# Mutating a minibinder against a polyketide cyclase

The target was a polyketide cyclase from Pseudomonadota.

Target sequence: MLPALTFSVSINRPAIEVYAFLADPENWPQWATGLASGIRQVNGIWYAQSPSGELPVDFSPRNDYGVLDHTVIPPGQAPVHVPMRVIANADSAEVLLTLFRQPGMADDIWQRDQNWVRKDLTQLQAVLTR

Starting binder sequence: GRYEAIEMSENQSLEYDKEEGKLYIVKKGAPPEERIEYKPDASPEELKALIKALKEAKTEKERSIIMYKFMREHGRPPF

Computed backbone of the complex, before any changes:
Amino acid sequence: MLPALTFSVSINRPAIEVYAFLADPENWPQWATGLASGIRQVNGIWYAQSPSGELPVDFSPRNDYGVLDHTVIPPGQAPVHVPMRVIANADSAEVLLTLFRQPGMADDIWQRDQNWVRKDLTQLQAVLTR
Amino acid sequence: GRYEAIEMSENQSLEYDKEEGKLYIVKKGAPPEERIEYKPDASPEELKALIKALKEAKTEKERSIIMYKFMREHGRPPF
């Protein structure tokens, strides 16, 4: 069993609008700091751009459950699954993201990943409430 | 020369400025002024070690693995 932490942010917008924004990978560079170099789709497959090259990202299909699960295949590594979801809270939304500590991950790297997720979710809130 | 170029993919290279100790991301076909400086949380010695390892790698896949590991240890990797 891997250590796991779930992060959340409340966003003062209807969940359907928050989901629509997040369901389009073209919007992700606006809030996800790891995608500063962008993301592009080639033959139906999304690729995150980075100094290490292009990383394929398998996003969940559009759905009615607010599910935004995605899977990343880092170079030379097994796929990493990232559960993510938008939940309605009256006229507002909750965005949840679960981070799993991969085997052999050093404590400082694990803490950096957590800090990046917190920063990204804060930026998401800011982008959607401007 | 002053710069060392490292091919990362068919669309992207890295350029290392040996005089200033700076690393740049260069999109192939883009104007030189559109290059982006990559600023890892790393010492000059660690950056030189990275450049040596990337130059010694035999394939683009090996270079991707090396660079991704470096990014995770010294900054923010994609995902």

Every structure and outcome described here was predicted by a model rather than measured in an experiment.

## The binder's second helix

The first variant carried Ile65→Leu and Arg72→Tyr, which together appeared strongly detrimental to predicted binding. Ile65 had rested against the target's Pro75 and Gly76, whereas leucine only grazed Pro75. Arg72 had formed a salt bridge with Asp113 in a target helix. Tyrosine hydrogen-bonded to that aspartate and met the target's Met105 and Ile109, but offered no positive charge, a plausible cost. The starting design was kept.

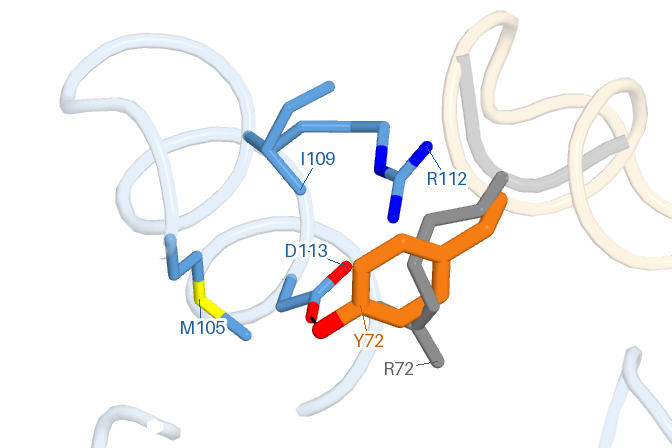
Arg72→Tyr, with the old side chain in gray, the new one in orange, and target residues Met105, Ile109, Arg112 and Asp113 in blue. Dashes in these pictures mark polar contacts in a single prediction; the text follows the consensus of the predictions, so the two can differ.

## The binder's strands

Compared with the starting design, the binder carrying Ile25→Glu and Ala49→Glu showed a gain in predicted affinity. On the third strand, Ile25 had touched the target's Pro51. Glutamate kept that contact, reached the neighboring Ser50 and hydrogen-bonded to the target's Ser37, suggesting that a polar tip suited this spot. Position 49, in the binder's first helix, had no steady target contact before or after. Both mutations were carried forward.

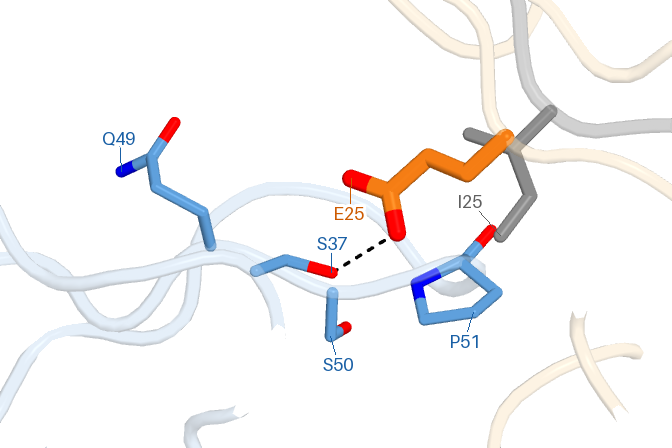
Ile25→Glu beside target residues Ser37, Gln49, Ser50 and Pro51.

With Glu7→Arg and Gln12→Val, the modelled interface improved on that of the best design so far. Neither residue at position 7, on the first strand, steadily touched the target. On the second strand, valine traded glutamine's hydrogen bond to the target's Ser50 backbone for contact with its Gly53. The binder's Ser9 and Asn11 also engaged target Glu54, and its Lys27 bonded to the backbone of target Ser37, so the shorter side chain may have let this edge settle closer. Both mutations were kept.

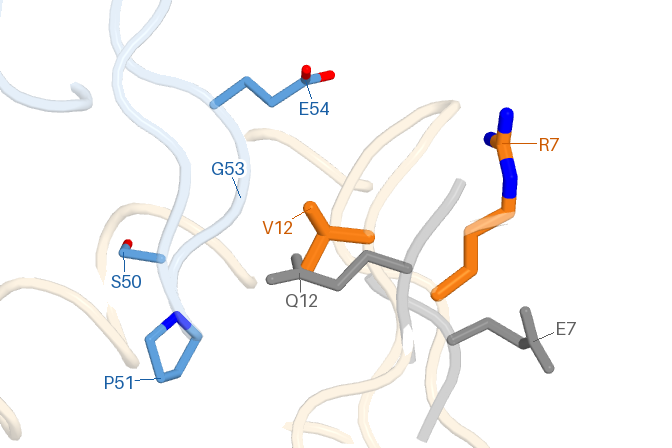
Gln12→Val and Glu7→Arg with target residues Ser50, Pro51, Gly53 and Glu54.

## The binder's tail and its contacts around target Pro51

The predicted effect of Tyr38→Leu and Phe79→Tyr on binding was detrimental. Loop position 38 touched the target's Pro51 either way. Phe79, the binder's last residue, had sat in a largely hydrophobic target patch including Leu35, Leu55, Val57 and Val72. Tyrosine instead lay against the target's Gly34, Val82 and Val117 and hydrogen-bonded to its Asp120. Satisfying the hydroxyl may have cost better packing. Neither mutation was retained.

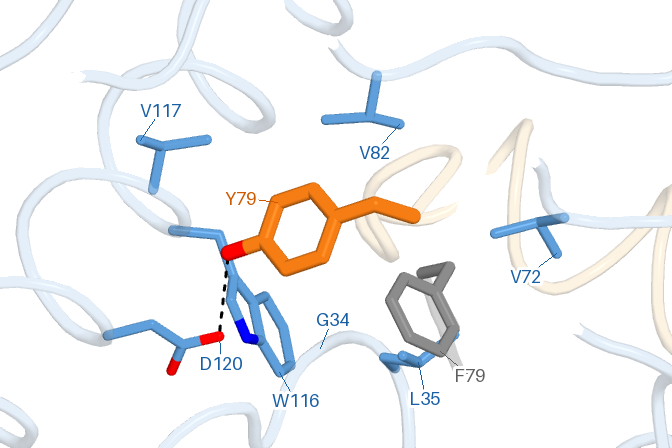
Phe79→Tyr among target residues Gly34, Leu35, Val72, Val82, Trp116, Val117 and Asp120.

As for Glu25→Val and Pro78→Ile, the binder was predicted to bind worse, and the pair was dropped. Valine retained contact with the target's Pro51 but lost Ser50 and the bond to Ser37, consistent with a need for length and polarity here. In the tail, Pro78 had rested on the target's Ser50 and Leu55, while isoleucine met its Val80 instead. Losing proline's ring may also have loosened the tail.

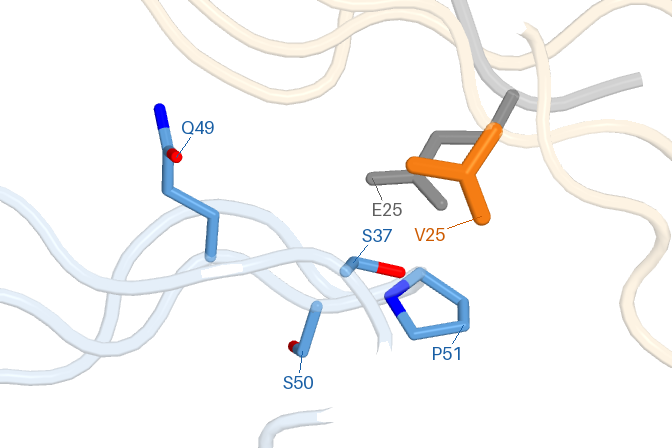
Glu25→Val beside target residues Ser37, Gln49, Ser50 and Pro51.

## The second helix and target Arg112 and Asp113

Ser9→Gln with Arg72→Met appeared highly detrimental to predicted binding and was discarded. Ser9, in a loop, had hydrogen-bonded to the target's Glu54, and Arg72 had paired with its Asp113. The variant could not be placed reliably, leaving its contacts unknown. Methionine, like tyrosine earlier, removed the charge at position 72, though the longer side chain at position 9 could also have mattered.

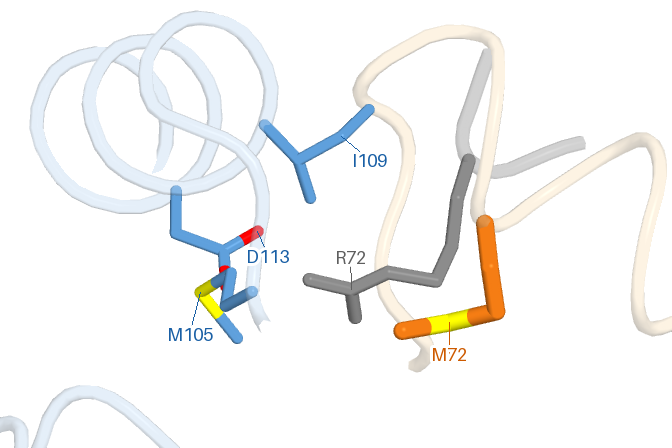
Arg72→Met, laid onto the earlier design's pose, with target residues Met105, Ile109 and Asp113.

Relative to the best design so far, the binder carrying His74→Asp and Gly75→Met showed a large loss of predicted affinity and was set aside. At the helix's end, His74 had brushed the target's Arg112, while the backbone of binder Gly75 had hydrogen-bonded to it. No trustworthy arrangement emerged for the variant. Glycine permits backbone angles that other residues resist, so methionine may have strained the turn out of the helix.

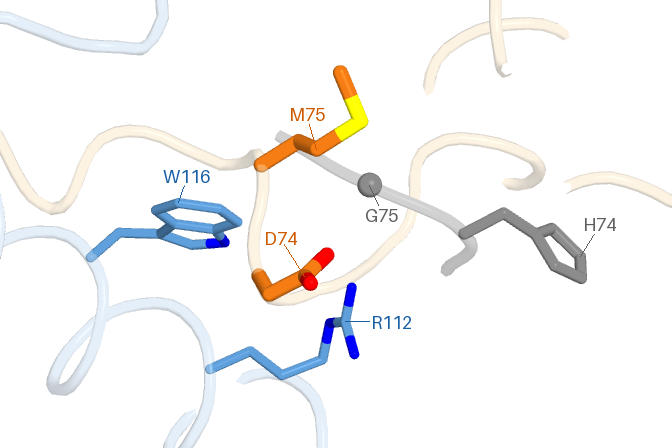
Gly75→Met and His74→Asp, laid onto the earlier design's pose, with target residues Arg112 and Trp116.

For Ile65→Leu and His74→Lys, the computed interface was far better than that of the best design so far, and both were adopted. Leucine stayed against the target's Pro75 and exchanged Gly76 for Gln77. Lys74 hydrogen-bonded to target Arg112 through its own backbone, so any benefit may have come from helix geometry rather than charge. Salt bridges also formed from binder Glu10 to target Arg40 and from binder Asp41 to target Arg112. Ile65→Leu had now appeared in both a large loss and a large gain, showing how little a pair reveals about either member.

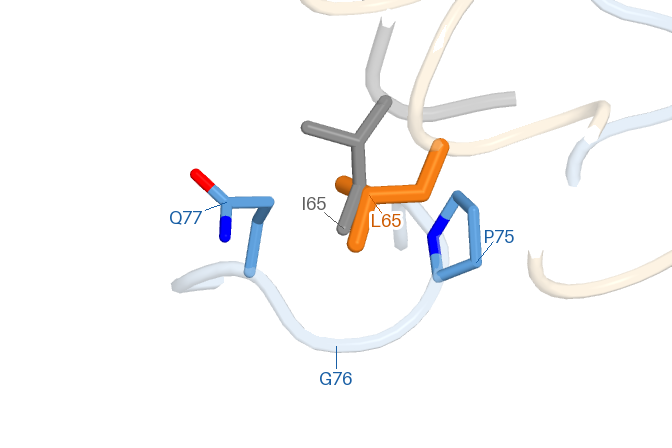
Ile65→Leu beside target residues Pro75, Gly76 and Gln77.

## The binder loop facing target Arg40 and Glu54

The effect of Asn11→His and Arg76→Ile on predicted binding was unfavorable. Histidine preserved the backbone bond to the target's Glu54 and added a hydrogen bond to its Arg40, but binder Glu10 lost its salt bridge to that arginine. In the tail, isoleucine still touched the target's Trp116 but could not reproduce arginine's hydrogen bonds to the target backbone at Thr33 and Gly34. Either loss could have mattered, and neither mutation was kept.

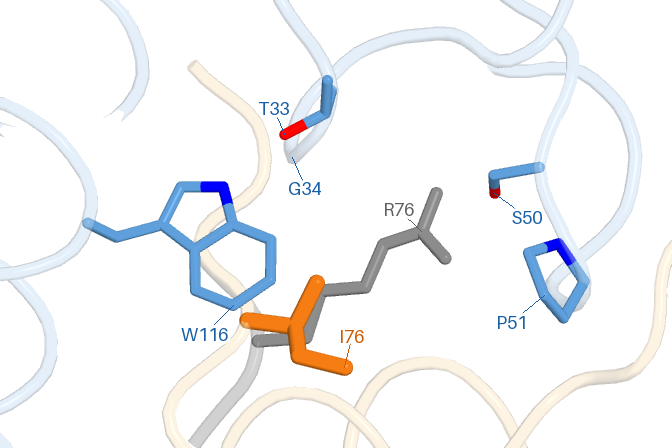
Arg76→Ile with target residues Thr33, Gly34, Ser50, Pro51 and Trp116.

As for Asn11→His with Leu14→Phe, the binder ended up with much weaker predicted binding, and the pair was dropped. Histidine again bonded to the target's Arg40, but this time lost the backbone bond to its Glu54. Binder Ser9 also let go of target Gly53 and Glu54. On the second strand, phenylalanine touched target Pro51 as leucine had, and its bulk may have displaced the nearby binder loop.

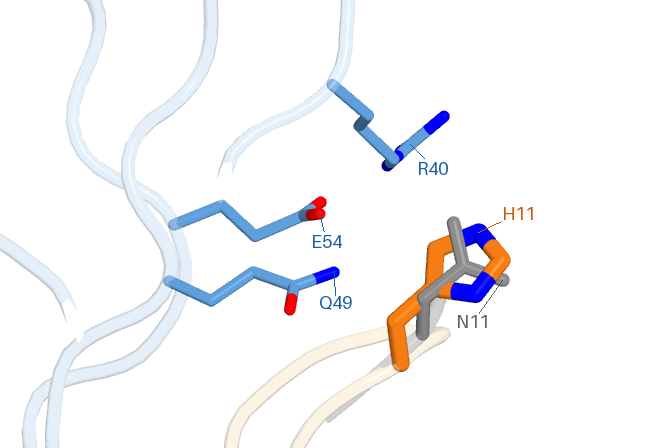
Asn11→His beside target residues Arg40, Gln49 and Glu54.

Glu10→Lys with Leu14→Pro appeared severely detrimental to modelled binding and was not retained. The variant had no dependable placement, but chemistry suggested two causes. Lysine put a positive charge where glutamate had paired with the target's Arg40. Proline, which lacks a backbone NH, may have disrupted the strand that held Leu14 against the target's Pro51.

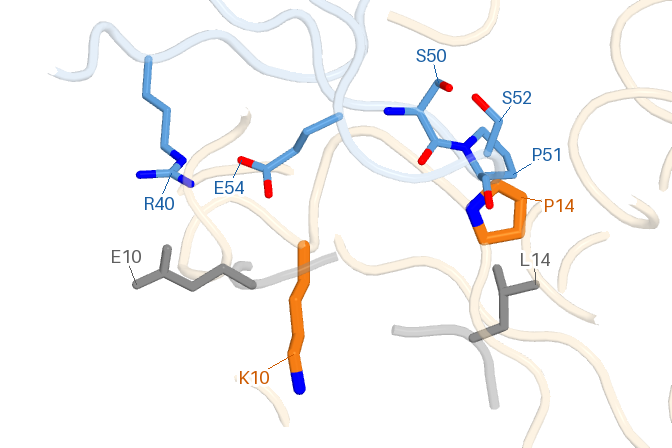
Glu10→Lys and Leu14→Pro, laid onto the earlier design's pose, with target residues Arg40, Ser50, Pro51, Ser52 and Glu54.

## Around the target's Pro51 loop

Against the best design so far, the binder carrying Met67→Glu and Pro78→Thr showed a steep fall in predicted affinity and was discarded. Met67, on the second helix, had covered the target's Pro51 and Ser52, and Pro78 had by now settled against target Val80. The variant's position was too uncertain to assign contacts. Burying a charge against a proline ring, or making the tail more flexible, could have been costly.

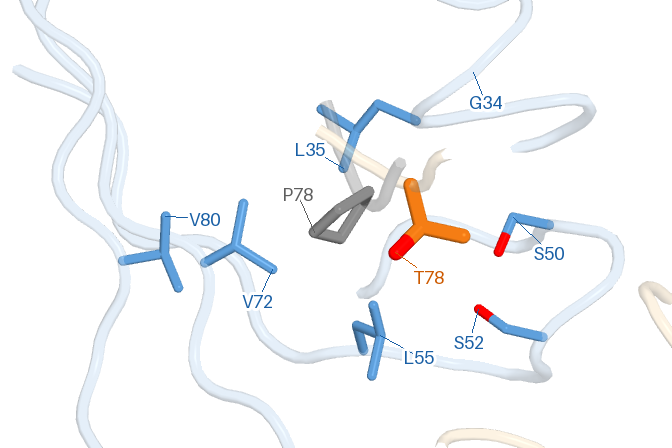
Pro78→Thr with target residues Gly34, Leu35, Ser50, Ser52, Leu55, Val72 and Val80.

The interface computed for Met67→Trp and Pro77→Ala was far worse than that of the best design so far, so neither was kept. Tryptophan still met the target's Pro51 and Ser52, but the binder shifted and its Ser9 lost target Gly53 and Glu54, perhaps because the rigid ring needed more room. Pro77 had leaned on the target's Trp116, whereas alanine made only glancing contact with its Gly34.

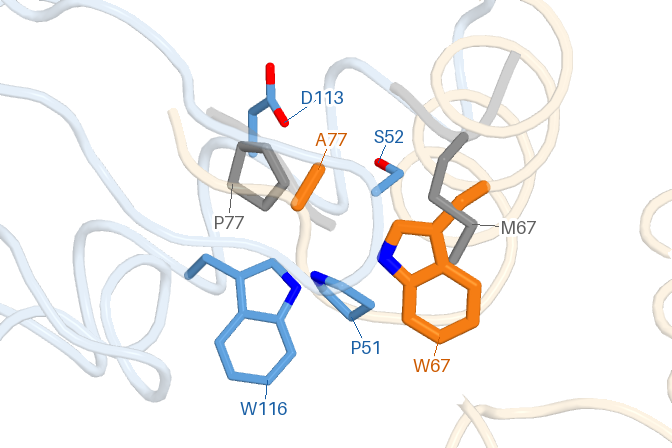
Met67→Trp and Pro77→Ala with target residues Pro51, Ser52, Asp113 and Trp116.

The expected effect of Glu25→Leu and Ser64→Phe on binding was detrimental. Leucine kept the target's Ser50 and Pro51 but lost the hydrogen bond to its Ser37, and binder Lys27 lost one too. On the second helix, phenylalanine replaced serine's bond to the target's Ser52 backbone with packing against target Ser52, Leu55, Pro74 and Pro75. The added nonpolar contact apparently did not repay the lost polar bonds, and the pair was dropped.

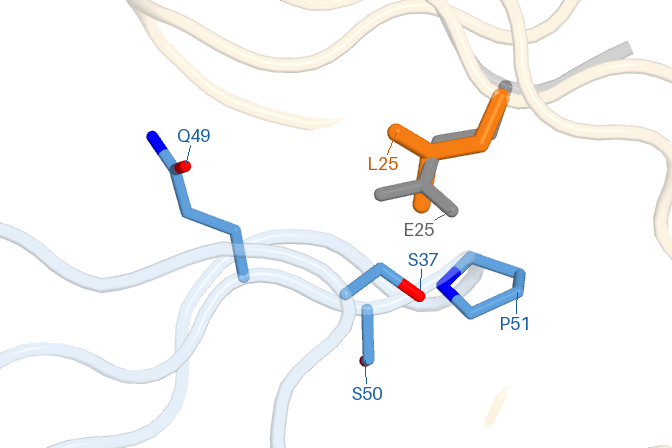
Glu25→Leu beside target residues Ser37, Gln49, Ser50 and Pro51.

## The tail beside target Thr33, Gly34 and Trp116

As for Lys74→His and Arg76→Leu, the binder was predicted to bind far worse, and neither was adopted. Restoring histidine reduced the backbone bond with the target's Arg112 to a faint touch. Leucine lost the bonds to the target's Thr33 and Gly34 and scarcely reached its Trp116. Two neighboring anchors seemed to have weakened together.

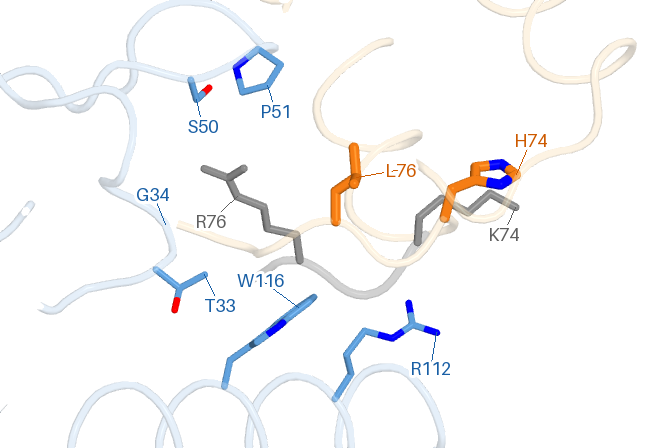
Arg76→Leu and Lys74→His with target residues Thr33, Gly34, Ser50, Pro51, Arg112 and Trp116.

Met67→Tyr with Arg76→Leu appeared strongly detrimental to predicted binding and was set aside. Leucine rested on the target's Trp116 but again lacked arginine's hydrogen bonds. Tyrosine kept contact with the target's Pro51 and Ser52, yet the binder shifted and its Ser9 lost the bond to target Glu54. The resemblance to the tryptophan variant suggested that aromatic rings fit poorly at position 67.

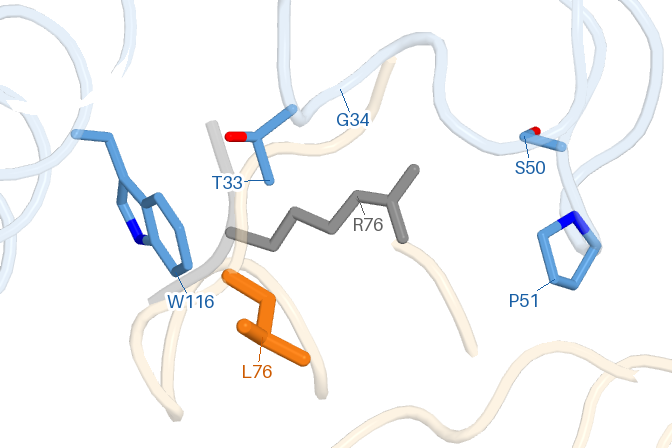
Arg76→Leu with target residues Thr33, Gly34, Ser50, Pro51 and Trp116.

## The whole interface

The best design overall carried Glu7→Arg, Gln12→Val, Ile25→Glu, Ala49→Glu, Ile65→Leu and His74→Lys. It was predicted to bind far better than the starting design, and its interface was modelled with confidence.

Final binder sequence: GRYEAIRMSENVSLEYDKEEGKLYEVKKGAPPEERIEYKPDASPEELKELIKALKEAKTEKERSLIMYKFMREKGRPPF

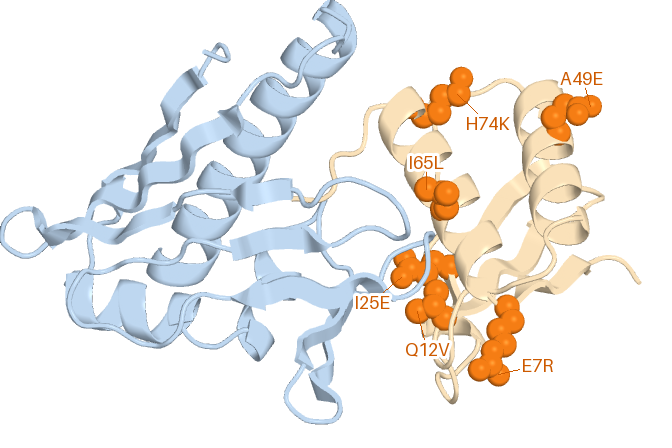
The final complex, with the target in pale blue, the binder in pale orange, and side chains that differ from the start as orange spheres.

Because mutations came in pairs, preferences at single positions remained inferences. The predictions favored a binder that surrounded the target's Pro51 loop with packing from Val12, Leu14, Tyr38, Met67 and Met71, while its Leu65 and Tyr68 covered the target loop from Pro74 to Gln77. In the binder's tail, they favored prolines at 77 and 78 and a nonpolar Phe79, which ended up beside target residues including Val80, Val82, Leu99 and Val117.

Around that packing, they favored matched polar partners: acidic Glu10 and Asp41 for target Arg40 and Arg112, basic Arg72 for target Asp113, and Glu25 and Lys27 for target Ser37. The binder's small polar Ser9 and Asn11 held target Glu54, its Ser64 and Arg76 bonded to the target's backbone, and its Lys74 backbone engaged target Arg112.

The predictions disfavored variants that put hydrophobic side chains at binder positions 25, 64, 72 or 76, histidine at 11, phenylalanine or proline at 14, or an aromatic or acidic residue at 67. The same held for those that reversed the charge of Glu10, replaced Gly75 or added a hydroxyl to Phe79.